# Sequential Edits to a Minibinder Against a DUF6968 Domain-Containing Protein

The target was the DUF6968 domain-containing protein from *Sorangium cellulosum*.

Target sequence: MDMHMSPRVLIRTLQMALGGSDVVCDIVVRIALPERDPVTGGDFRVLVEIGGFDEPYSRHVHGVDELQAFLAGCWLVPQILNALAPPGARLTWLGEDDLGFGASPAAAIPA

Starting binder, the first working design: MKTSEEFRERAKALARELVKGLPEEDQEFYIKKIERLIEALYAGRWLFKTKRQKESAIDNFVVIIRNLVGEDVDTEEFRKFLREVLQ

Co-folded model of the target and the binder:
Amino acid sequence: MDMHMSPRVLIRTLQMALGGSDVVCDIVVRIALPERDPVTGGDFRVLVEIGGFDEPYSRHVHGVDELQAFLAGCWLVPQILNALAPPGARLTWLGEDDLGFGASPAAAIPA
Amino acid sequence: MKTSEEFRERAKALARELVKGLPEEDQEFYIKKIERLIEALYAGRWLFKTKRQKESAIDNFVVIIRNLVGEDVDTEEFRKFLREVLQ
Repeated sequence: MDMHMSPRVLIRTLQMALGGSDVVCDIVVRIALPERDPVTGGDFRVLVEIGGFDEPYSRHVHGVDELQAFLAGCWLVPQILNALAPPGARLTWLGEDDLGFGASPAAAIPA
Repeated sequence: MKTSEEFRERAKALARELVKGLPEEDQEFYIKKIERLIEALYAGRWLFKTKRQKESAIDNFVVIIRNLVGEDVDTEEFRKFLREVLQ
């Protein structure tokens, strides 16, 4: 078991309603504070953890400095949430469909 | 440079290959998710500057794919396409 727990993590709890069920489950997003990558020593990383789906997500996101690693982590979270939500699931935060990670720009495909 | 039609066609073809092992009734749902992942990465590509950071993002997307379609799926063509997206 590899338990890398930063002493400080940023947490958001979302709700997931499954289609055809009255049950609401918690989806917990955790983003650790940036750290220098102890393996390479040359860049920074944040641990992104998402629990509550069938399989937990737990992976580092890298950046050239602390802020870039953090911004990349925050950007990645909604991509993970959208991908891992099962069929018929509805994710909410504070009762709303806007999960609070900022608007994803509509994908701009080059002309 | 790629046209938006060519980009979407390539992304869809790749997504179809990735979901082949899933039940047929589930495939369209996961194709759409994979297409949206690729489109999101393209839209957010400005965030990734160095080769190492780009490879790290691709590794994360490969993990997402394996969660969606299975651990034993071949993701090499997916990686190659994402490198083009981030180029």

Structures and effects alike were computed, the effects from how a structure prediction model scored each interface, and none has been tested by experiment.

## Round 1: Lys33Glu + Leu37Ile + Tyr42His

All three edits fell on the binder's second helix. Lys33 had hydrogen-bonded to the target's backbone at Asn82, Ala83 and Ala85 and lain against Ala83. Leu37 had nestled against target Gln79 and Ala83, and Tyr42 against target Ile109 and Pro110. The predicted outcome of the three edits together was a large loss of binding to the target, so the working design was unchanged. The model could not place the edited binder reliably, leaving no new contacts to read. Lys33Glu reversed a charge where lysine had made several hydrogen bonds, which may have contributed, but the edits cannot be separated.

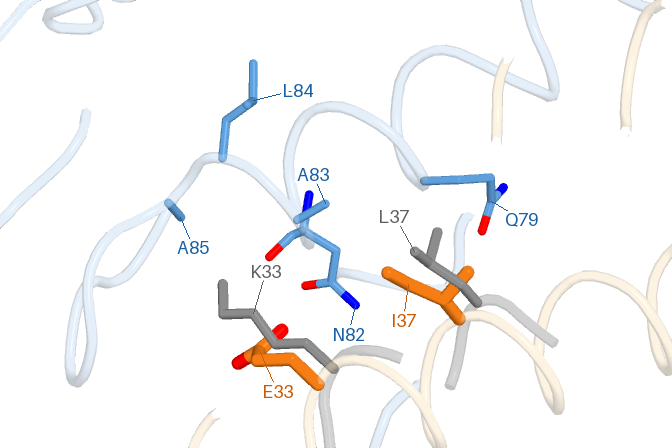
Lys33Glu and Leu37Ile with target Gln79, Asn82, Ala83, Leu84 and Ala85; the old side chains are gray, the new ones orange and the target's residues blue. Throughout, dashed lines are the polar contacts of just the one model drawn; the discussion ignores those that don't recur across predictions.

## Round 2: Lys49Met + Ile64Val + Asn67His

Lys49, in the loop before the third helix, had only grazed target Gln68. On the third helix, Ile64 had sat against target Tyr57 and Ile80, while Asn67 had lightly met Glu55, Tyr57 and Leu84. Computed scoring of this combination placed it plainly below the working design, which was kept. Val64 held the same two neighbors, and His67 gained a hydrogen bond to Glu55 as well as contact with Glu55 and Leu84. Elsewhere, the binder's Gln53 lost its packing against target Gln68. Valine fills less space than isoleucine, a possible cost, though the contacts did not settle the matter.

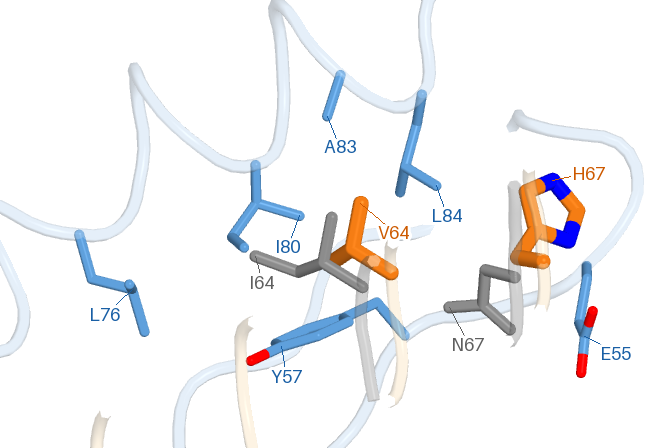
Ile64Val and Asn67His with target Glu55, Tyr57, Leu76, Ile80, Ala83 and Leu84.

## Round 3: Ala43Asn + Trp46Leu + Ser56Asn

On the second helix, Ala43 had rested on target Pro105, while Trp46 had made no lasting target contact. Ser56, on the third helix, had hydrogen-bonded to both the backbone and the side chain of target His62. The predicted effect on affinity was beneficial, by a plain margin, and all three edits were carried forward. Asn56 now hydrogen-bonded to the target's backbone at both His60 and His62 and lay against Val61 and His62. Neither Asn43 nor Leu46 held a steady contact, and the binder's Phe7 and Tyr42 lost theirs near Ile109. Asparagine's longer, polar side chain probably suited the exposed backbone, though the gain belonged to the set.

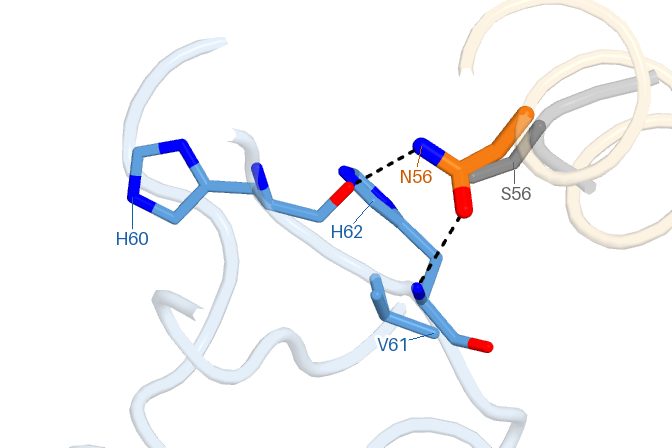
Ser56Asn with target His60, Val61 and His62.

## Round 4: Gln27Arg + Asn67Gln

Gln27, on the second helix, had no steady target contact. Asn67, on the third, had lightly met target Glu55, Tyr57 and Leu84. With both edits introduced, the predicted affinity of the binder for the target rose plainly, and both joined the working design. Gln67 settled against Glu55 and hydrogen-bonded to the backbone of Pro56, while Arg27 still touched nothing lastingly. The binder's Ser4 and Phe7 also gained contacts at target Pro110 and Ile109. Glutamine keeps asparagine's amide on a longer side chain, which may have supplied the needed reach.

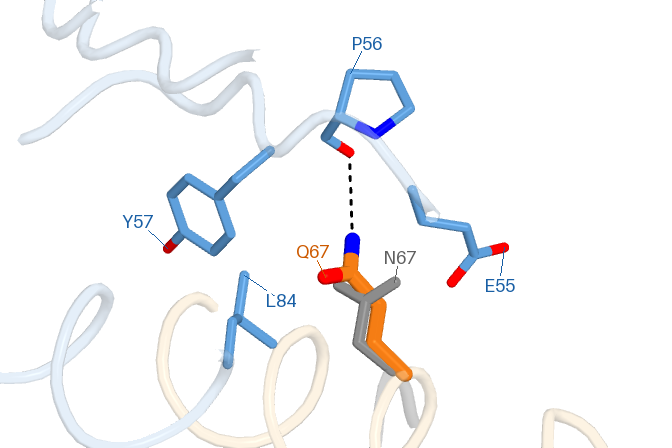
Asn67Gln with target Glu55, Pro56, Tyr57 and Leu84.

## Round 5: Arg8Lys + Leu47Phe + Gln67Asn

Arg8, on the first helix, had brushed target Ile109 and Pro110. Leu47, at the end of the second, had packed against target Trp75 while its backbone hydrogen-bonded to Gln68. Gln67 had the contacts gained in round 4, and this edit restored the starting asparagine. Predicted binding affinity turned out far lower, and the working design stood. Phe47 kept the backbone hydrogen bond but now pressed on Gln68, Leu71, Ala72 and Pro105. Asn67 met only Leu84, and the contacts of Ser4 and Phe7 with the target disappeared. Phenylalanine's extra bulk may have fitted poorly at position 47, but the loss was shared.

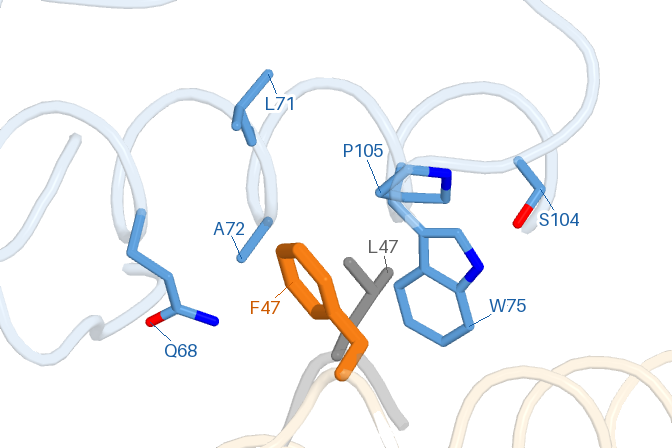
Leu47Phe with target Gln68, Leu71, Ala72, Trp75, Ser104 and Pro105.

## Round 6: Leu37Val + Leu68Arg

Leu37, on the second helix, had packed against target Gln79 and Ala83, and Leu68, near the end of the third, against Ala83. After these edits, the binder was predicted to bind much more loosely, and the working design was retained. Val37 retained only a marginal contact with Ala83. Arg68 hydrogen-bonded to the backbone of target Leu84, but the binder's Leu41 and Phe61 lost their packing on Trp75, and Val63 lost Tyr57. Both edits removed greasy bulk from the interface, one by shortening and one by adding charge, which probably outweighed the new hydrogen bond.

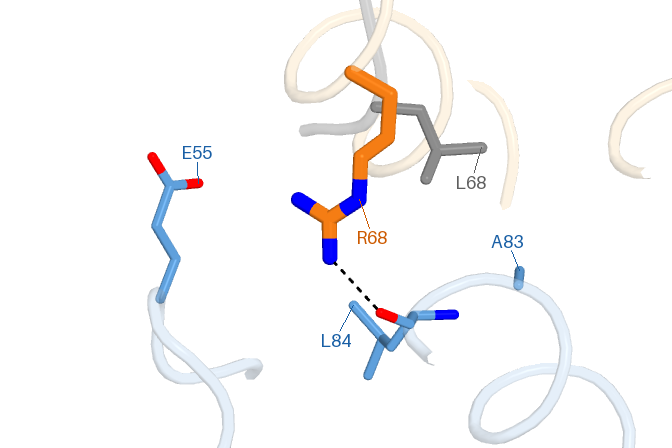
Leu68Arg with target Glu55, Ala83 and Leu84.

## Round 7: Ser4Asp + Ala40Lys + Phe48Tyr

Ser4, on the first helix, had met target Ile109 and Pro110 and hydrogen-bonded to the backbone of Pro110 and Ala111. Ala40, on the second, had lain against Gln79, and Phe48, in the following loop, against Trp75. The predicted outcome of this set was a large loss of binding to the target, and none of it was kept. Asp4 made no steady contact, Lys40 still met Gln79, and Tyr48 merely skimmed Trp75. The binder's Leu41 also came away from Trp75. Tyrosine's added polarity may have weakened the greasy contact with Trp75, though Asp4 and Lys40 brought in charges at the same time.

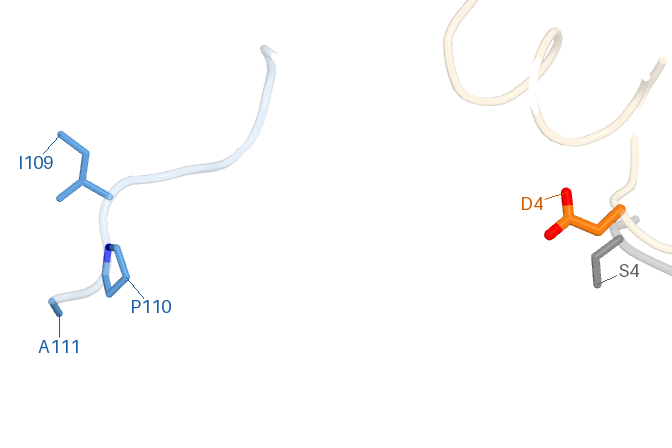
Ser4Asp with target Ile109, Pro110 and Ala111.

## Round 8: Ala40Tyr + Arg52Tyr

Ala40 had packed against target Gln79. Arg52, at the start of the third helix, had formed salt bridges with target Asp37 and Asp43. Computed scoring of the pair placed it far below the working design, which remained in use. Tyr40 still packed on Gln79. Tyr52 hydrogen-bonded to Asp37 and rested on Thr40 and His62, but without a positive charge it could form no salt bridge. That is a likely part of the loss, alongside any strain from a much larger residue at position 40.

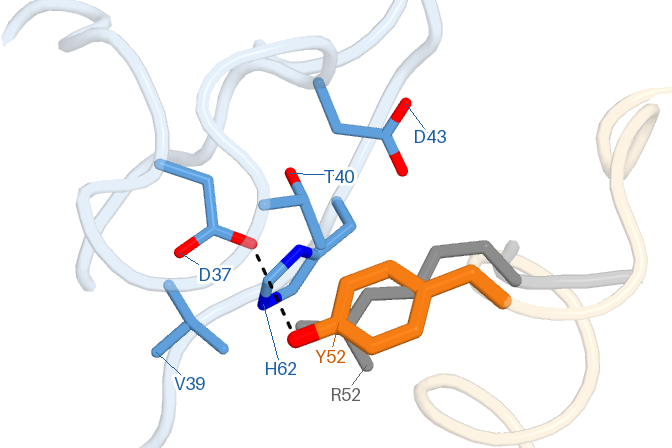
Arg52Tyr with target Asp37, Val39, Thr40, Asp43 and His62.

## Round 9: Tyr42Phe + Asn56Gln + Phe61Val

Tyr42, on the second helix, had touched target Ile109. On the third, Asn56 had hydrogen-bonded to the backbone of His60 and His62, and Phe61 had packed against Trp75 and Leu76. The predicted effect on affinity was strongly detrimental, so these edits were dropped. Gln56 kept only packing against His62, while Phe42 and Val61 had no lasting target contact. Valine was probably too small to replace phenylalanine beside Trp75, and the lost hydrogen bonds at position 56 may have added to the damage.

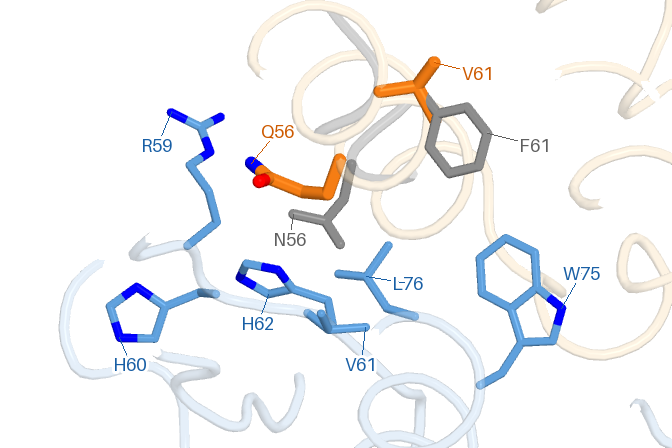
Asn56Gln and Phe61Val with target Arg59, His60, Val61, His62, Trp75 and Leu76.

## Round 10: Phe7Val + Gln67Ile

Phe7, on the first helix, had packed against target Ile109. Gln67 had lain against Glu55 and hydrogen-bonded to the backbone of Pro56. With the two edits introduced, the predicted affinity of the binder for the target fell plainly, and the working design was left as it was. Val7 lost its contact. Ile67 met Glu55 and Leu84 but, having no polar group in its side chain, could not keep the hydrogen bond to Pro56, a plausible cost. Contacts from Ser4 and Glu39 at the Ile109–Pro110 end vanished too.

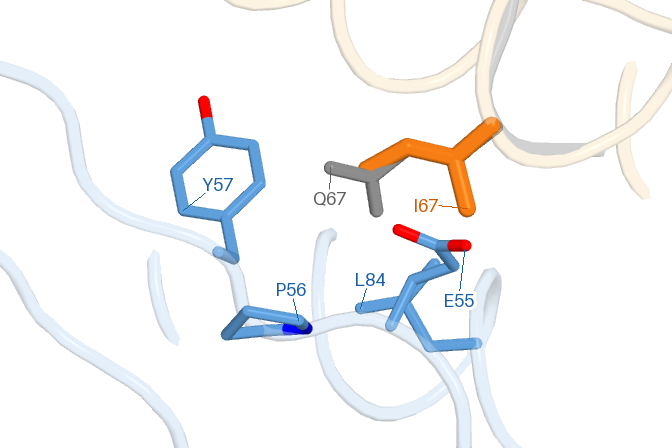
Gln67Ile with target Glu55, Pro56, Tyr57 and Leu84.

## Round 11: Asn43Ile + Asp59Trp

Asn43, carried since round 3, now shared a backbone-to-backbone hydrogen bond with target Ala107. Asp59, on the third helix, had grazed target Arg59. Predicted binding affinity following these edits turned out much lower, and neither was adopted. Ile43 packed against Ala106 instead, and Trp59 remained at the margin of Arg59. The binder's Leu41 lost Trp75, while Ser4 and Phe7 lost Pro110 and Ile109. Removing a negative charge near a target arginine may have hurt, but the contacts did not explain the size of the drop.

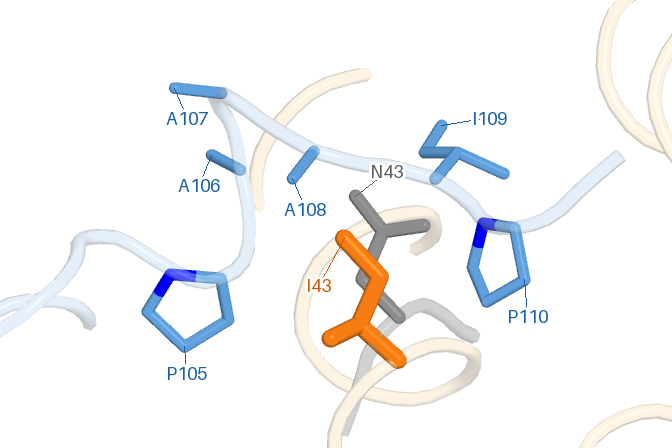
Asn43Ile with target Pro105, Ala106, Ala107, Ala108, Ile109 and Pro110.

## Round 12: Arg8Tyr + Asn60Pro

Arg8 had only brushed target Ile109 and Pro110. Asn60, on the third helix, had hydrogen-bonded to Arg59 and to the backbone of His60, packed on Leu76, and used its own backbone to bond with Tyr57. After the edits, the binder was predicted to bind plainly more loosely, and the working design was kept. Tyr8 had no steady contact. Pro60 retained the backbone bond to Tyr57 and packed against Arg59, but lost the other hydrogen bonds, presumably because its side chain has no polar group. A new salt bridge between the binder's Asp59 and target Arg59 did not offset the losses.

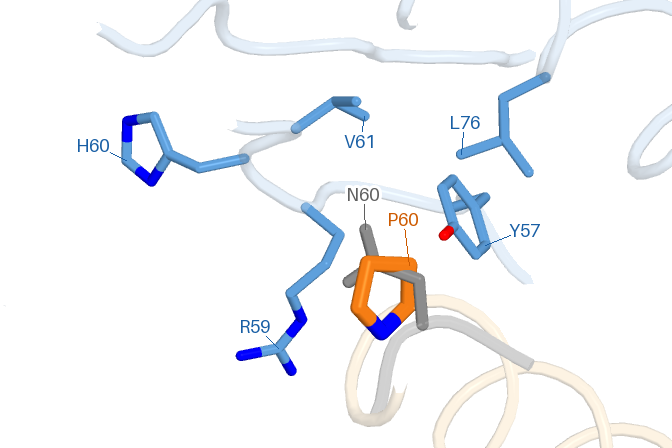
Asn60Pro with target Tyr57, Arg59, His60, Val61 and Leu76.

## Round 13: Arg52Lys + Asn56His

Arg52 had bridged target Asp37 and Asp43, and Asn56 had hydrogen-bonded to the backbone of His60 and His62. The predicted outcome of this pair was a plain loss of binding to the target, and neither edit was carried forward. Lys52 preserved both salt bridges and added a hydrogen bond to Thr40. His56 hydrogen-bonded to the side chain of His62 but no longer to the target's backbone. Since the charge at position 52 survived, the change at position 56 is the likelier source of the loss, though that is an inference.

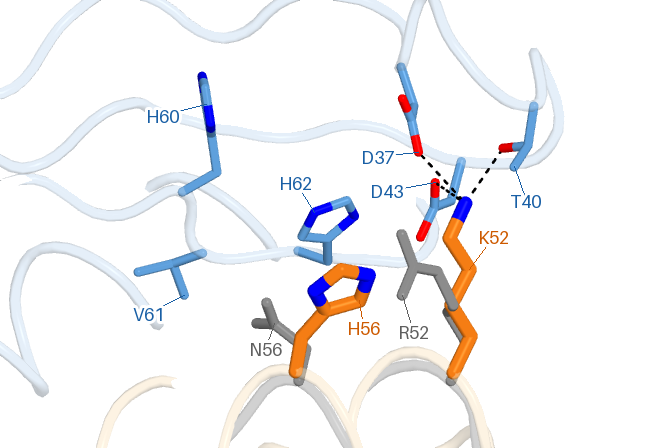
Arg52Lys and Asn56His with target Asp37, Thr40, Asp43, His60, Val61 and His62.

## Round 14: Leu47Ser + Asp59Thr + Ile64Gln

Leu47 had packed against target Trp75, its backbone bonded to Gln68. Asp59 had sat at the edge of Arg59, and Ile64 had filled the space beside Tyr57 and Ile80. Computed scoring of the trio placed it far below the working design, which went forward unaltered. The binder could not be positioned reliably, so no new contacts could be described. Two greasy side chains had become polar at once, which may well have weakened the packing.

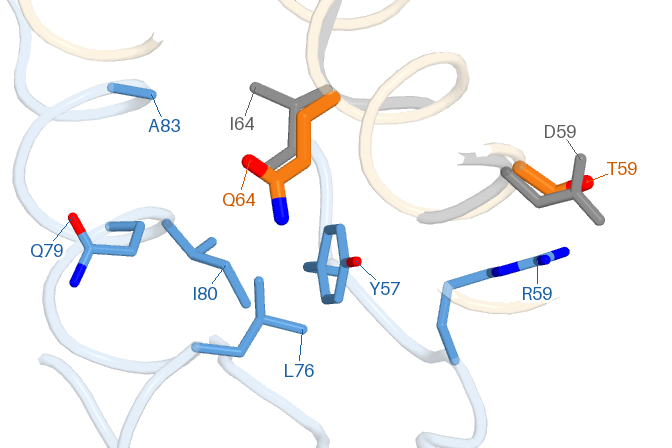
Ile64Gln and Asp59Thr, laid onto the earlier design's pose, with target Tyr57, Arg59, Leu76, Gln79, Ile80 and Ala83.

## Round 15: Tyr30Lys + Arg36Gln

Both residues sat on the second helix, and neither had a steady target contact. The predicted effect on affinity was beneficial, again by a plain margin, and both edits entered the working design. Gln36 hydrogen-bonded to target Asn82, as did the neighboring Lys33, while Lys30 still made no lasting contact. Gln67 also reached Leu84, although Ser4 and Phe7 lost their contacts at Pro110 and Ile109. Glutamine's neutral amide was probably well matched to asparagine, but the effect of Lys30 could not be separated.

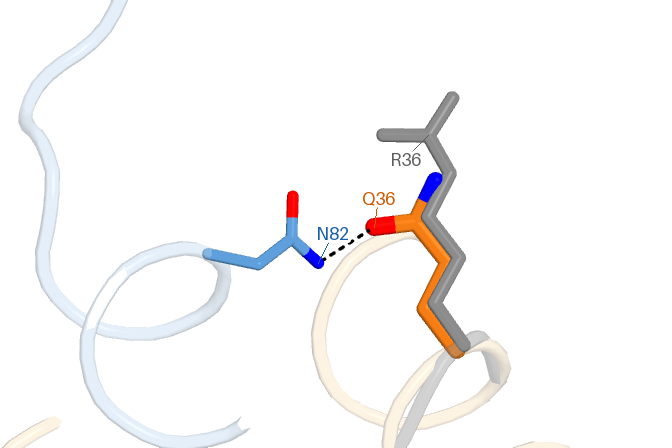
Arg36Gln with target Asn82.

## Round 16: Lys49Arg + Gln53Met + Gln67Phe

Lys49 had skimmed target Gln68. Gln53, on the third helix, had hydrogen-bonded to Gln68 and to the backbone of His62, and Gln67 to the backbone of Pro56. With these edits introduced, the predicted affinity of the binder for the target fell plainly, and the working design held its place. Arg49 changed little. Met53 still packed on His62, Gly63 and Gln68, and Phe67 on Pro56, Tyr57 and Leu84. Neither new side chain could replace glutamine's hydrogen bonds, a likely reason for the decline.

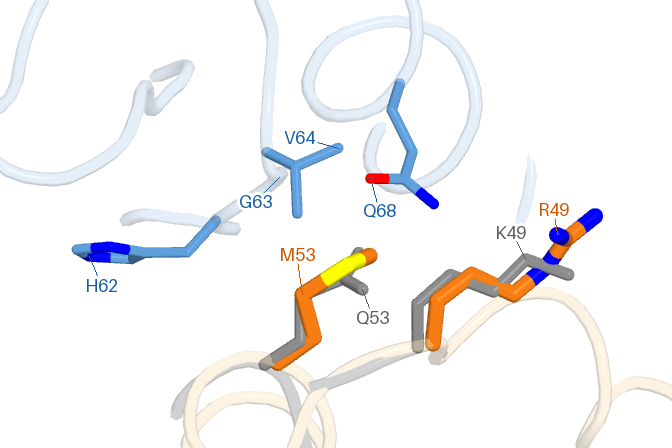
Gln53Met and Lys49Arg with target His62, Gly63, Val64 and Gln68.

## Round 17: Gln53Leu + Val63Asp

Gln53 had the same hydrogen bonds as before, and Val63, also on the third helix, had packed against target Tyr57 and Arg59. Predicted binding affinity following the pair turned out plainly lower, and neither edit was kept. Leu53 touched Asp43, His62 and Gly63 without hydrogen bonds, while Asp63 stayed against Tyr57 and Arg59. As with methionine, losing glutamine's polar group probably cost binding, though Val63Asp may have contributed.

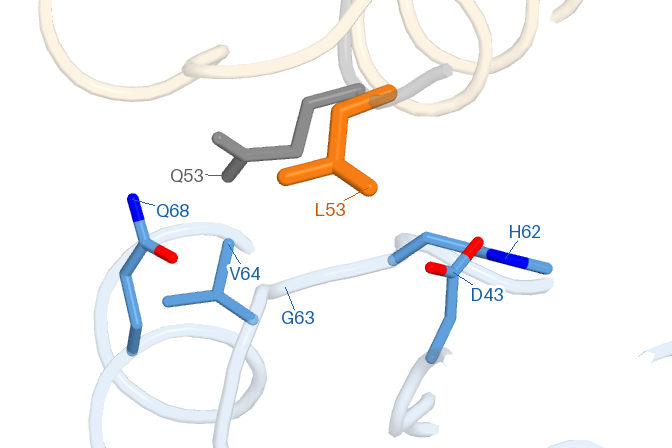
Gln53Leu with target Asp43, His62, Gly63, Val64 and Gln68.

## Final design

The working design from round 15 was the overall best, predicted to bind far more tightly than the start. It carried Gln27Arg, Tyr30Lys, Arg36Gln, Ala43Asn, Trp46Leu, Ser56Asn and Asn67Gln.

Final binder sequence: MKTSEEFRERAKALARELVKGLPEEDREFKIKKIEQLIEALYNGRLLFKTKRQKENAIDNFVVIIRQLVGEDVDTEEFRKFLREVLQ

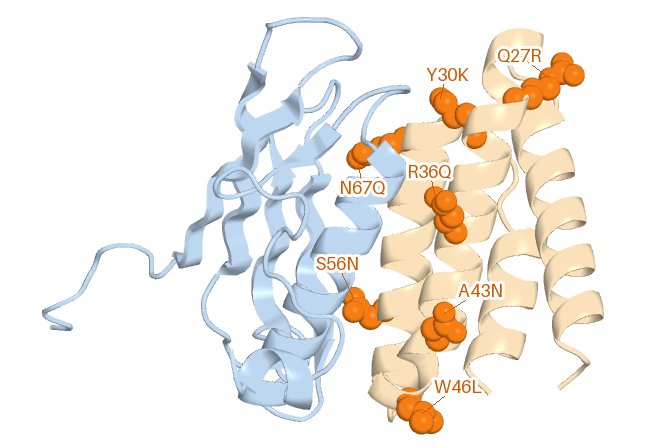
The whole final complex, with the target pale blue, the binder pale orange and the side chains that differ from the start shown as orange spheres.

## What this target wants from a binder

Every round combined edits, so these lessons rest on shared evidence. The predictions favor a greasy core on the binder's second and third helices: leucine at 37, 47 and 68, phenylalanine at 48 and 61, and isoleucine at 64, set against target Trp75, Leu76, Gln79, Ile80, Ala83 and Leu84. Every trimmed, polar or bulkier substitute tried at these positions belonged to a losing set.

Around that core, they favor side chains that can hydrogen-bond. Glutamine at 53 and asparagine at 56 served the strand around target His60 and His62, asparagine at 60 reached Arg59 and the backbone of His60, and glutamine at 67 reached the backbone of Pro56. Greasy substitutes at 53 and 67 went with losses, as did glutamine and histidine at 56. Lysine at 33 and glutamine at 36 suited the Asn82 region, where glutamate at 33 was part of a large loss. A positive charge at 52 faced target Asp37 and Asp43; tyrosine there accompanied a large loss, while lysine kept the salt bridges but was never tested alone.

Contacts near target Ile109 and Pro110 came and went, and two of the three gains arrived as some of them disappeared, so they appear less important. One possible weakness remained untested: the binder's Glu71 lay close to target Glu55, a pairing of like charges that is generally best avoided.